# A nanobody against the S4 domain of tyrosine–tRNA ligase

The starting design is a 125-residue nanobody that lays its CDR3 loop along a strand of its target, the S4 RNA-binding domain of tyrosine–tRNA ligase from Caldanaerobacter subterraneus subsp. tengcongensis. All structures and outcomes here are model predictions, untested by experiment.

Target sequence: RKIVDVLFEAKVIPSKSEGRRLIQQGGLYINDKRVENVDECIKEEMVKENAILVRKGKKEYHRLLV

Starting binder: AVQLQASGGGFVQPGGSLRLSCAASGFTSSLKIMGWFRQAPGKEREFVSAINWNSGRTYYADSVKGRFTISRDNSKNTVYLQMNSLRAEDTATYYCAALPGAIFNTSNGSAIDYWGQGTQVTVSS

Structure prediction before any mutation:
């Protein structure tokens, strides 16, 4: 699944377009690693303790149970 | 539509125990995750625990690990939250939550499709 699709379903982002812009601007992190490609998919290595830790900007954290 | 009925709240002394129940009715075959949030006065609603309906996988907030146990009874479409070693800080209204999606955002209650009415848990000496 694409990262933007997951974030939209989890309501981290209000639209997929907003999610793509956020990635292009370098404002989205998974496990404190910046997401650089708007088409990147969720990888098994991103899932830790059955969850994905997402950061939007400097301080907005979302923990997504998968 | 899905309806959630929470029960089991009450008054208990520190160190005591309570068991919450959340029964689901209606179109329950679509549900994938059920769980609990709580809200103390003046605070935001916070994640407590969840269980994946199919796999039985459980999840806990750090503040309740080792004290609370979530479980399910699929024959009754019911989840339970066994709360042991209760503390004053556990005082809150507890809300049952459910969703058909595979992704449970513990940081955003707007991602939750179904909420039950709250049940009050009060821990005081």
């Amino acid at each position: 699944r694409k990262i933007v699709d997951v974030l939209f379903e989890a309501k981290v982002i209000p639209s997929k377009s907003e999610g793509r812009r956020l990635i292009q601007q370098g404002g989205l992190y998974i496990n404190d690693k910046r997401v650089e490609n708007v088409d990147e998919c969720i990888k098994e290595e991103m899932v830790k303790e059955n969850a994905i830790l997402v950061r939007k900007g400097k301080k907005e954290y979302h923990r997504l149970l998968v | 539509a899905v309806q959630l009925q929470a029960s089991g709240g009450g008054f208990v002394q520190p160190g005591g125990s309570l068991r919450l129940s959340c029964a689901a009715s209606g179109f329950t075959s679509s549900l994938k995750i059920m769980g609990w949030f709580r809200q103390a006065p003046g605070k935001e609603r916070e994640f407590v625990s969840a269980i994946n309906w199919n796999s039985g996988r459980t999840y806990y907030a750090d503040s309740v690990k080792g004290r609370f146990t979530i479980s399910r009874d699929n024959s009754k479409n019911t989840v339970y939250l066994q709360m042991n070693s209760l503390r004053a800080e556990d005082t809150a209204t507890y809300y049952c939550a459910a969703l058909p999606g595979a992704i449970f955002n513990t940081s955003n209650g707007s991602a939750i499709d179904y909420w039950g009415q709250g049940t009050q848990v009060t821990v005081s000496s």

Numbering runs sequentially along each chain rather than following an antibody scheme. The binder's Phe104 and Thr106 pair backbone to backbone with target Leu65 and Arg63. Between them, binder Asn105 hydrogen-bonds to target His62 and the Ala10 backbone. From CDR2, Arg57 and Tyr59 rest against target Asn50, while framework Phe47 meets target Leu65. Each step mutates the best design so far, called the parent.

## R57A, N105L, T106E

What happens when CDR2 loses an arginine and CDR3 takes on leucine and glutamate?

Computed binding goes down, and the parent stays. The variant has no reliable pose, so any explanation rests on the old contacts. Leucine cannot make the side-chain hydrogen bonds of binder Asn105, and alanine has less to offer target Asn50, but the effects cannot be separated.

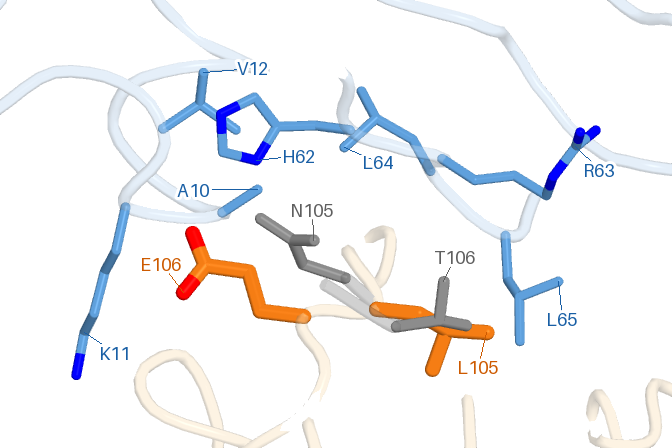
N105L and T106E near target Ala10, His62, Arg63 and Leu65, with old side chains gray, new ones orange and target residues blue. Here and below, any dashes link polar atoms that lie close in one sampled model; a bond that most other predictions lack is treated as absent in the text.

## A102G, F104L, N105L, G109L

How does CDR3 fare with a new glycine and three leucines?

It is predicted to bind worse, so the mutations are dropped. No dependable pose emerges. Binder Ala102 only grazes the target in the parent and Gly109 has no lasting contact, so suspicion falls on the strand-facing positions, particularly the lost amide of Asn105.

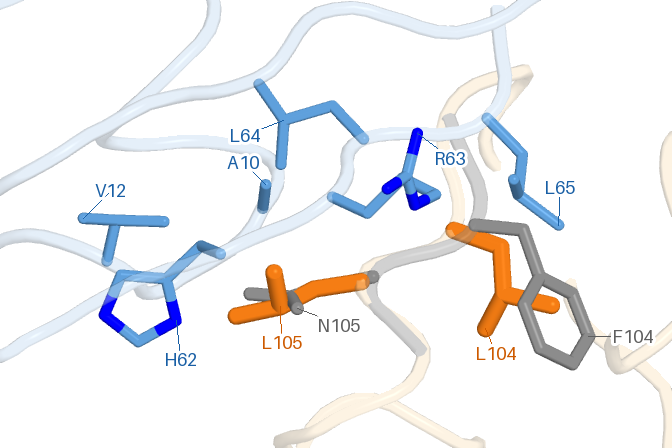
N105L and F104L beside target Ala10, His62, Leu64 and Leu65.

## F104L

What does leucine at binder position 104 do alone?

Computed binding goes up sharply, and this becomes the parent. Like phenylalanine, leucine pairs with the backbone of target Leu65 and packs against that residue. Elsewhere, the binder's framework Lys65 gains a salt bridge to target Glu49. The local contacts do not explain so large a gain, though a smaller aliphatic side chain may fit more easily than a ring. The previous loss probably comes from the accompanying mutations.

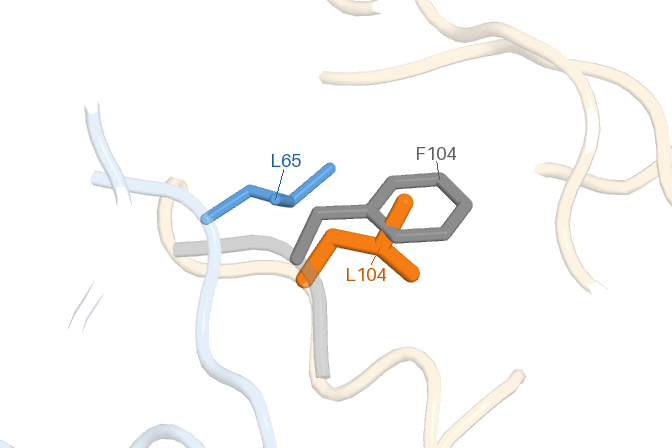
F104L next to target Leu65.

## R57Y, N108H, D113S

What follows from putting rings at binder positions 57 and 108 and serine at 113?

The variant is predicted to bind much worse and is set aside. It cannot be placed with confidence. In the parent, Arg57 touches target Asn50 and bonds to the Val66 backbone, while binder Asn108 and Asp113 make little or no contact. These modest roles leave the size of the loss unexplained.

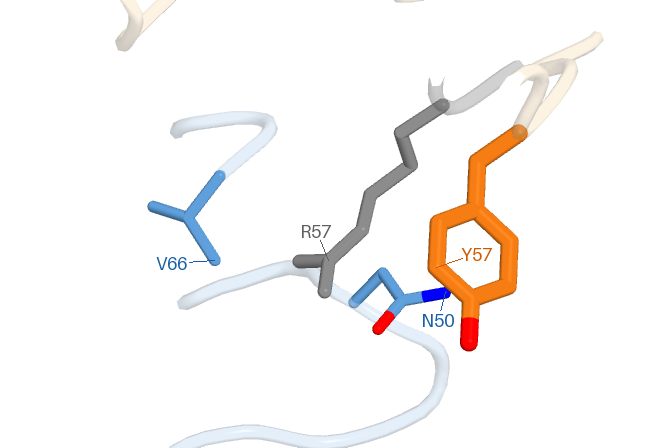
R57Y with target Asn50 and Val66.

## R57Y, Y59F, S107Y

How do these aromatic substitutions in CDR2 and CDR3 compare with the parent?

They lower computed binding and are not kept. Binder Tyr57 and Phe59 still lie against target Asn50, but both positions lose their hydrogen bonds to the target's Val66 backbone. Binder Tyr107 touches target Glu60 and His62 but gives up serine's bond to the Arg63 backbone. Packing seems a poor substitute for these polar contacts.

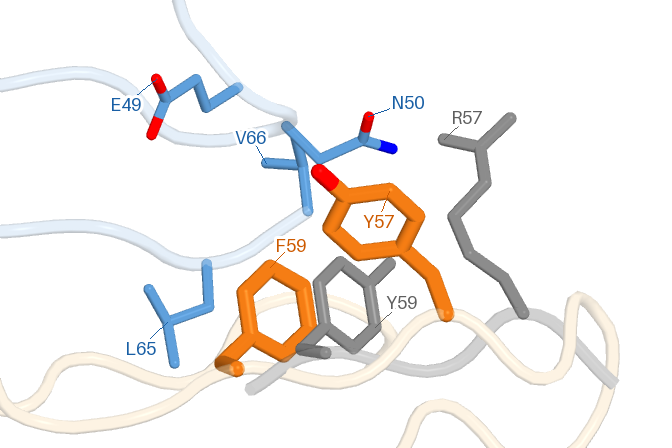
Y59F and R57Y near target Asn50, Leu65 and Val66.

## R57Q, Y59D, N105F, N108Y

What if CDR2 receives smaller polar residues and CDR3 larger aromatic ones?

Computed binding falls steeply, leaving the parent in place. No trustworthy pose results. Aspartate probably cannot cover target Leu65 as binder Tyr59 does, and phenylalanine at 105 brings bulk without hydrogen bonds for target Ala10 and His62.

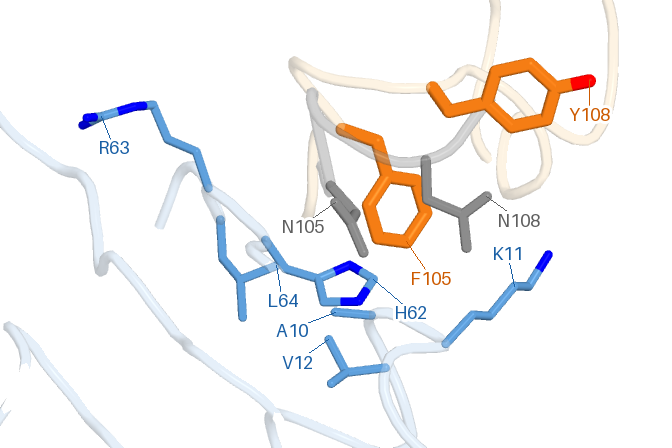
N105F and N108Y, laid onto the parent's pose, near target Ala10, Lys11 and His62.

## W53L, G101S, L104I

What comes of leucine in CDR2 together with serine and isoleucine in CDR3?

This design is predicted to bind better and becomes the parent. Where binder Gly101 hardly reaches target Glu9, Ser101 packs against it and forms a hydrogen bond, as suits a hydroxyl beside a carboxylate. Binder Ile104 keeps the contacts with target Leu65, and position 53 stays off the interface. The salt bridge to target Glu49 and binder Asn105's packing on target Ala10 are lost. Serine is the likeliest contributor, though this step does not isolate it.

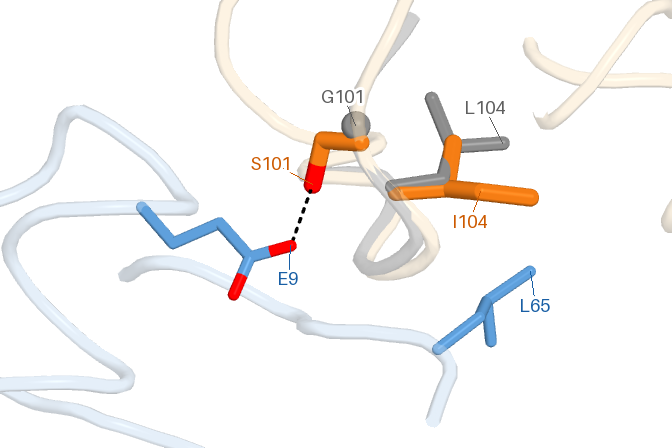
L104I and G101S with target Leu65 and Glu9.

## S110N

Does it matter whether CDR3 position 110 is serine or asparagine?

Computed binding is about the same, so serine stays. Either residue merely brushes target Lys11, which suggests that little depends on this side chain.

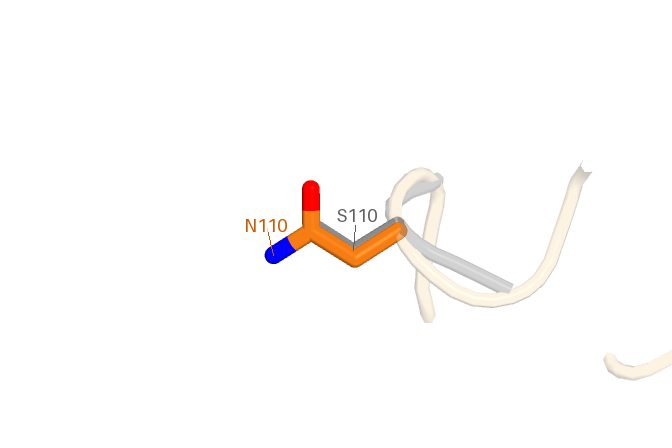
S110N, with no target residue near enough to draw.

## R57F

What is the effect of exchanging a charge for a ring at binder position 57?

Predicted binding hardly moves, and arginine is retained. Its hydrogen bond to target Asn50 gives way to phenylalanine packing on the same residue. The trade appears even, so a positive charge seems unnecessary here.

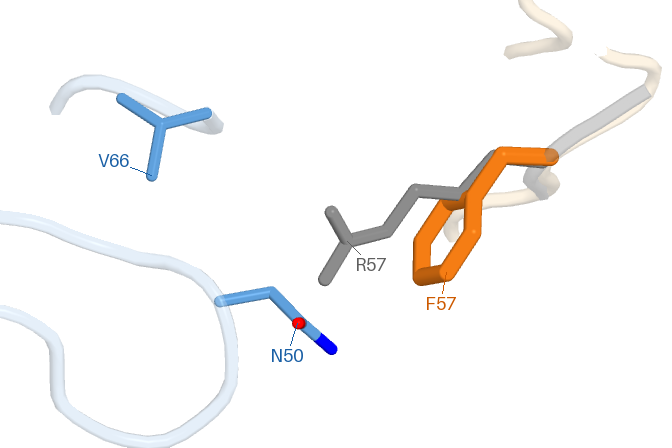
R57F beside target Asn50 and Val66.

## R57H, I103R, I104A, S107D

How does the binder respond when two neighboring isoleucines change along with positions 57 and 107?

It is predicted to bind far worse, and the parent stands. The pose shifts: binder Arg103 meets target Ala10, Lys11 and Leu64, whereas Ile103 sits on Val6 and Glu9. Binder Ala104 pairs with target Arg63 instead of Leu65, and binder Asp107 has no steady partner. Losing the hydrophobic side chains may let CDR3 slip along the strand, and new contacts elsewhere do not compensate.

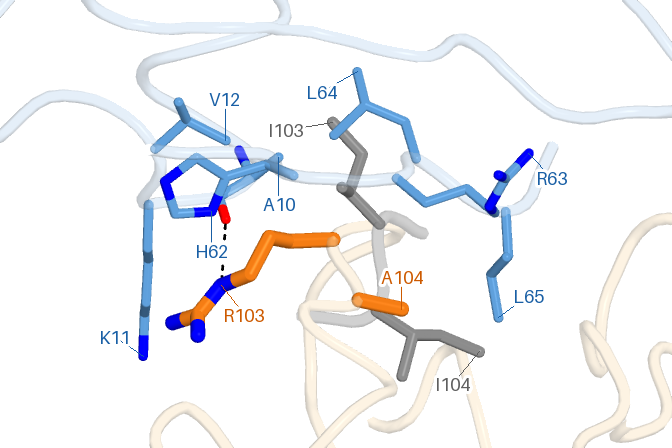
I103R and I104A near target Ala10, Lys11, Arg63 and Leu65, with the parent laid onto the new pose.

## N105P, S107R, N108R

What do a proline and two arginines do in CDR3?

Computed binding goes down a long way, so none is kept. Binder Pro105 loses the hydrogen bonds to target Ala10 and His62 and only skims the surface. Binder Arg107 bonds to the backbone of target Tyr61 rather than Arg63, and binder Arg108 finds no stable contact. The loss at 105 is a plausible main cause.

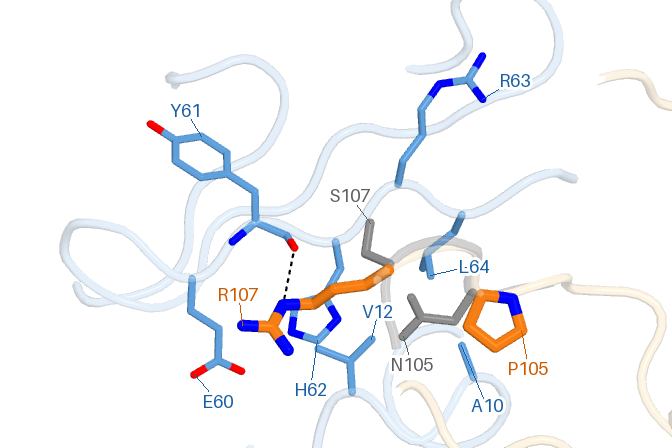
N105P and S107R near target Ala10, Tyr61, His62 and Arg63.

## N105Q

What if the binder keeps its amide at 105, on a side chain one carbon longer?

The variant is predicted to bind much worse, and asparagine stays. Glutamine still bonds to target Ala10 and His62 and packs on His62 and Leu64. However, binder Ala102 loses its backbone bond to target Glu9, and binder Ser107 no longer rests on target His62, although the salt bridge to target Glu49 returns. The extra length may preserve local bonds at the cost of displacing the surrounding loop.

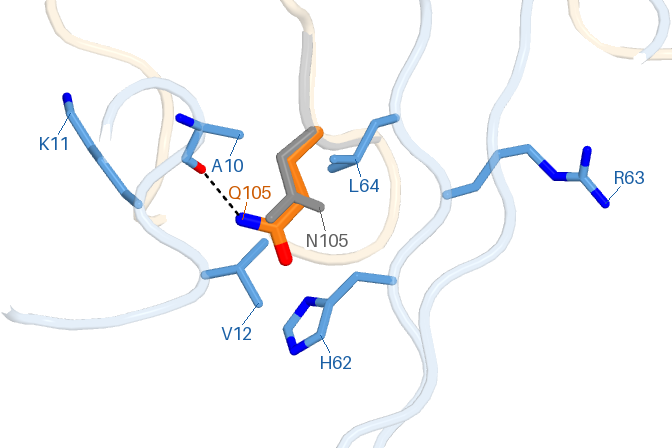
N105Q among target Ala10, His62 and Leu64.

## I103F, T106R, S107Q

How do larger side chains at these CDR3 positions fare?

They bring a large drop in computed binding and are discarded. The pose is uncertain. In the parent, Ile103 fits against target Val6 and Glu9, while binder Thr106 and Ser107 bond to the target's Arg63 backbone. The replacements may disturb that close approach.

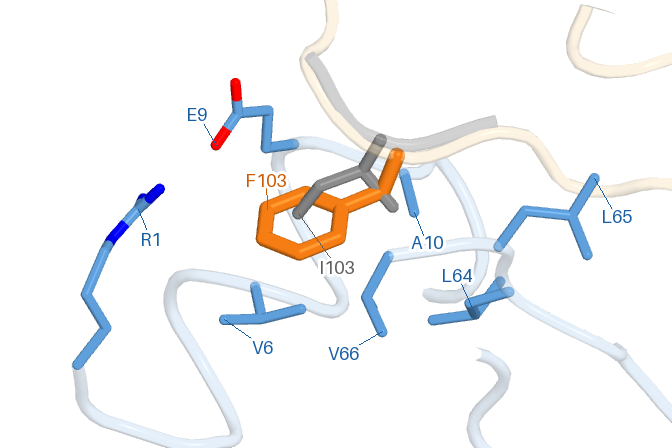
I103F near target Val6, Glu9, Ala10 and Leu64.

## A102Y, I103Y, A111Q, D113Y

What results from adding three tyrosines and a glutamine to CDR3?

Predicted binding is far worse, so the parent carries on. No convincing pose is found. Tyrosine cannot reproduce the salt bridge that binder Asp113 makes with target Lys11 in this parent. Added bulk may also crowd target Glu9 and Lys11, where the binder's Ala102 and Ala111 make backbone hydrogen bonds.

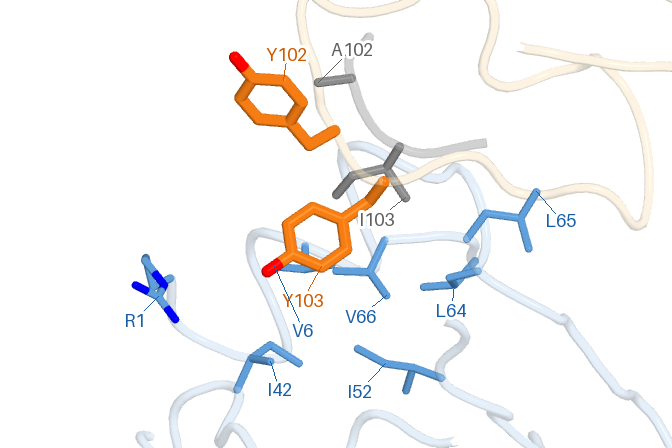
I103Y and A102Y near target Arg1, Val6, Leu64 and Val66.

## I104L, N105L, T106L, N108S

How does a run of leucines in CDR3 perform, with serine at 108?

Computed binding goes down heavily, and the parent is unchanged. The variant has no well-defined placement. Since leucine is already tolerated at binder position 104, the lost polar side chains at 105 and 106 are likelier causes. Every variant replacing Asn105 so far has fared worse.

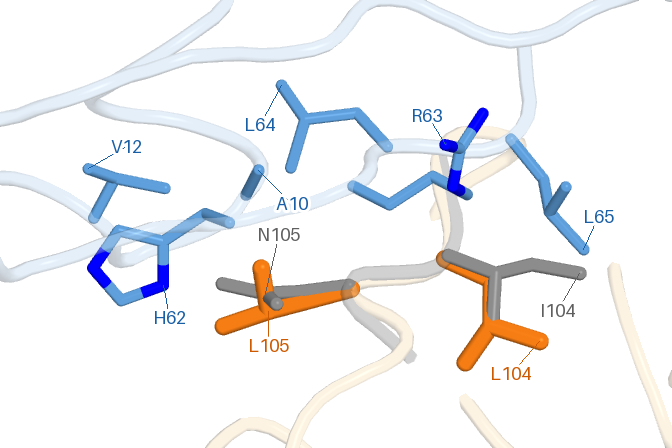
N105L and I104L beside target Ala10, His62 and Leu65.

## R57N, Y59L, T106F, D113Q

What happens when two CDR2 residues shrink while CDR3 gains a ring and loses a charge?

The design is predicted to bind much worse and is not carried forward. In a shifted pose, binder Phe106 touches target Arg63 without the backbone pairing, and binder Leu59 lacks tyrosine's bond to target Val66. Binder Gln113 loses the salt bridge to target Lys11, and the bond from binder Ser101 to target Glu9 also goes. With so much disturbed, no single mutation can be blamed.

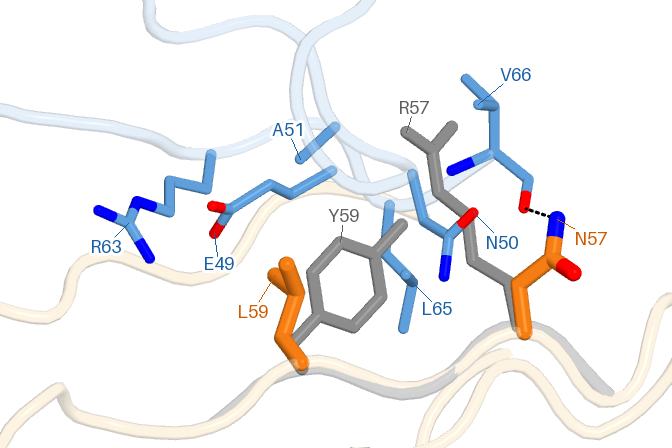
Y59L and R57N near target Asn50, Arg63, Leu65 and Val66, with the parent laid onto the new pose.

## S101Y

How does tyrosine compare with serine at binder position 101?

Computed binding goes down, so serine remains. Tyrosine still lies against target Glu9, but the hydrogen bonds to it from binder positions 101 and 102 disappear. Its hydroxyl probably sits too far from the backbone, which supports a role for serine's short reach.

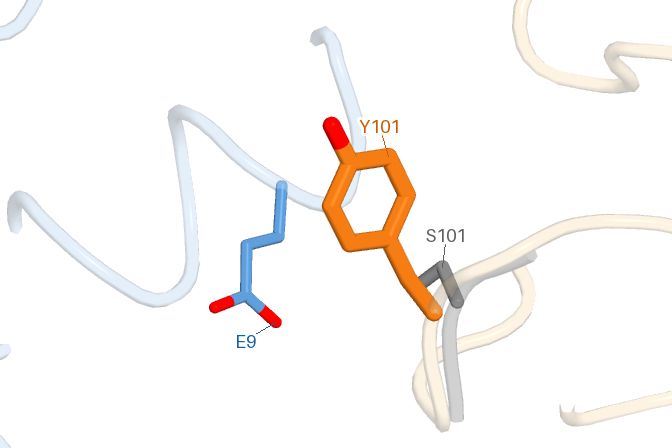
S101Y next to target Glu9.

## P100K, I104L, T106I, G109L

What do a lysine and three aliphatic substitutions do to CDR3?

The variant is predicted to bind better and becomes the parent. Binder Ile106 gives up threonine's side-chain hydrogen bond but keeps the backbone pairing with target Arg63, and now packs on Arg63 as well as Leu65. Binder Leu104 preserves its contacts, while Lys100 and Leu109 have no steady ones. Nearby, binder Asn105 regains packing on target Ala10, and binder Asn108 bonds to the target's Lys11 backbone. Better packing at 106 may explain the gain, but so might a change in loop shape.

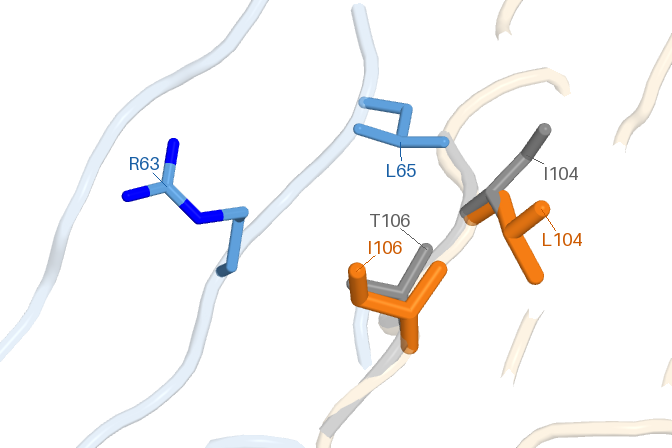
I104L and T106I with target Arg63 and Leu65.

## What this target wants from a binder

That last design is the best overall and is predicted to bind far better than the start, with a confidently modelled interface. It carries W53L, P100K, G101S, F104L, T106I and G109L.

Final binder: AVQLQASGGGFVQPGGSLRLSCAASGFTSSLKIMGWFRQAPGKEREFVSAINLNSGRTYYADSVKGRFTISRDNSKNTVYLQMNSLRAEDTATYYCAALKSAILNISNLSAIDYWGQGTQVTVSS

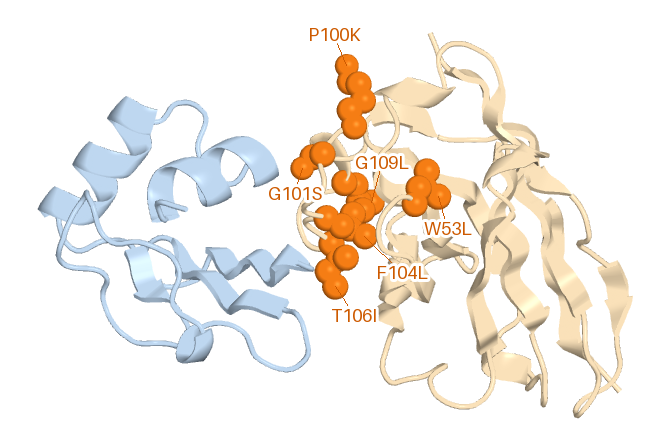
The final complex, with the target pale blue, the binder pale orange and side chains that differ from the start as orange spheres.

The predictions favor a CDR3 whose positions 104 and 106 pair with the backbone of target Leu65 and Arg63, using leucine or isoleucine at 104 and isoleucine or threonine at 106. Single mutations support leucine over phenylalanine at 104, asparagine over glutamine at 105 beside target Ala10 and His62, and serine over tyrosine at 101 beside target Glu9.

Combined mutations give less direct support for keeping binder Ile103 against target Val6, binder Ser107 and Tyr59 bonded to the target backbone, and binder Asp113 opposite target Lys11. Binder positions 57 and 110 each accept the one substitution tried alone. The predictions argue against replacing Asn105, and against putting aromatic or charged side chains along the binder's 101–107 stretch, where compact residues appear to hold the loop in register.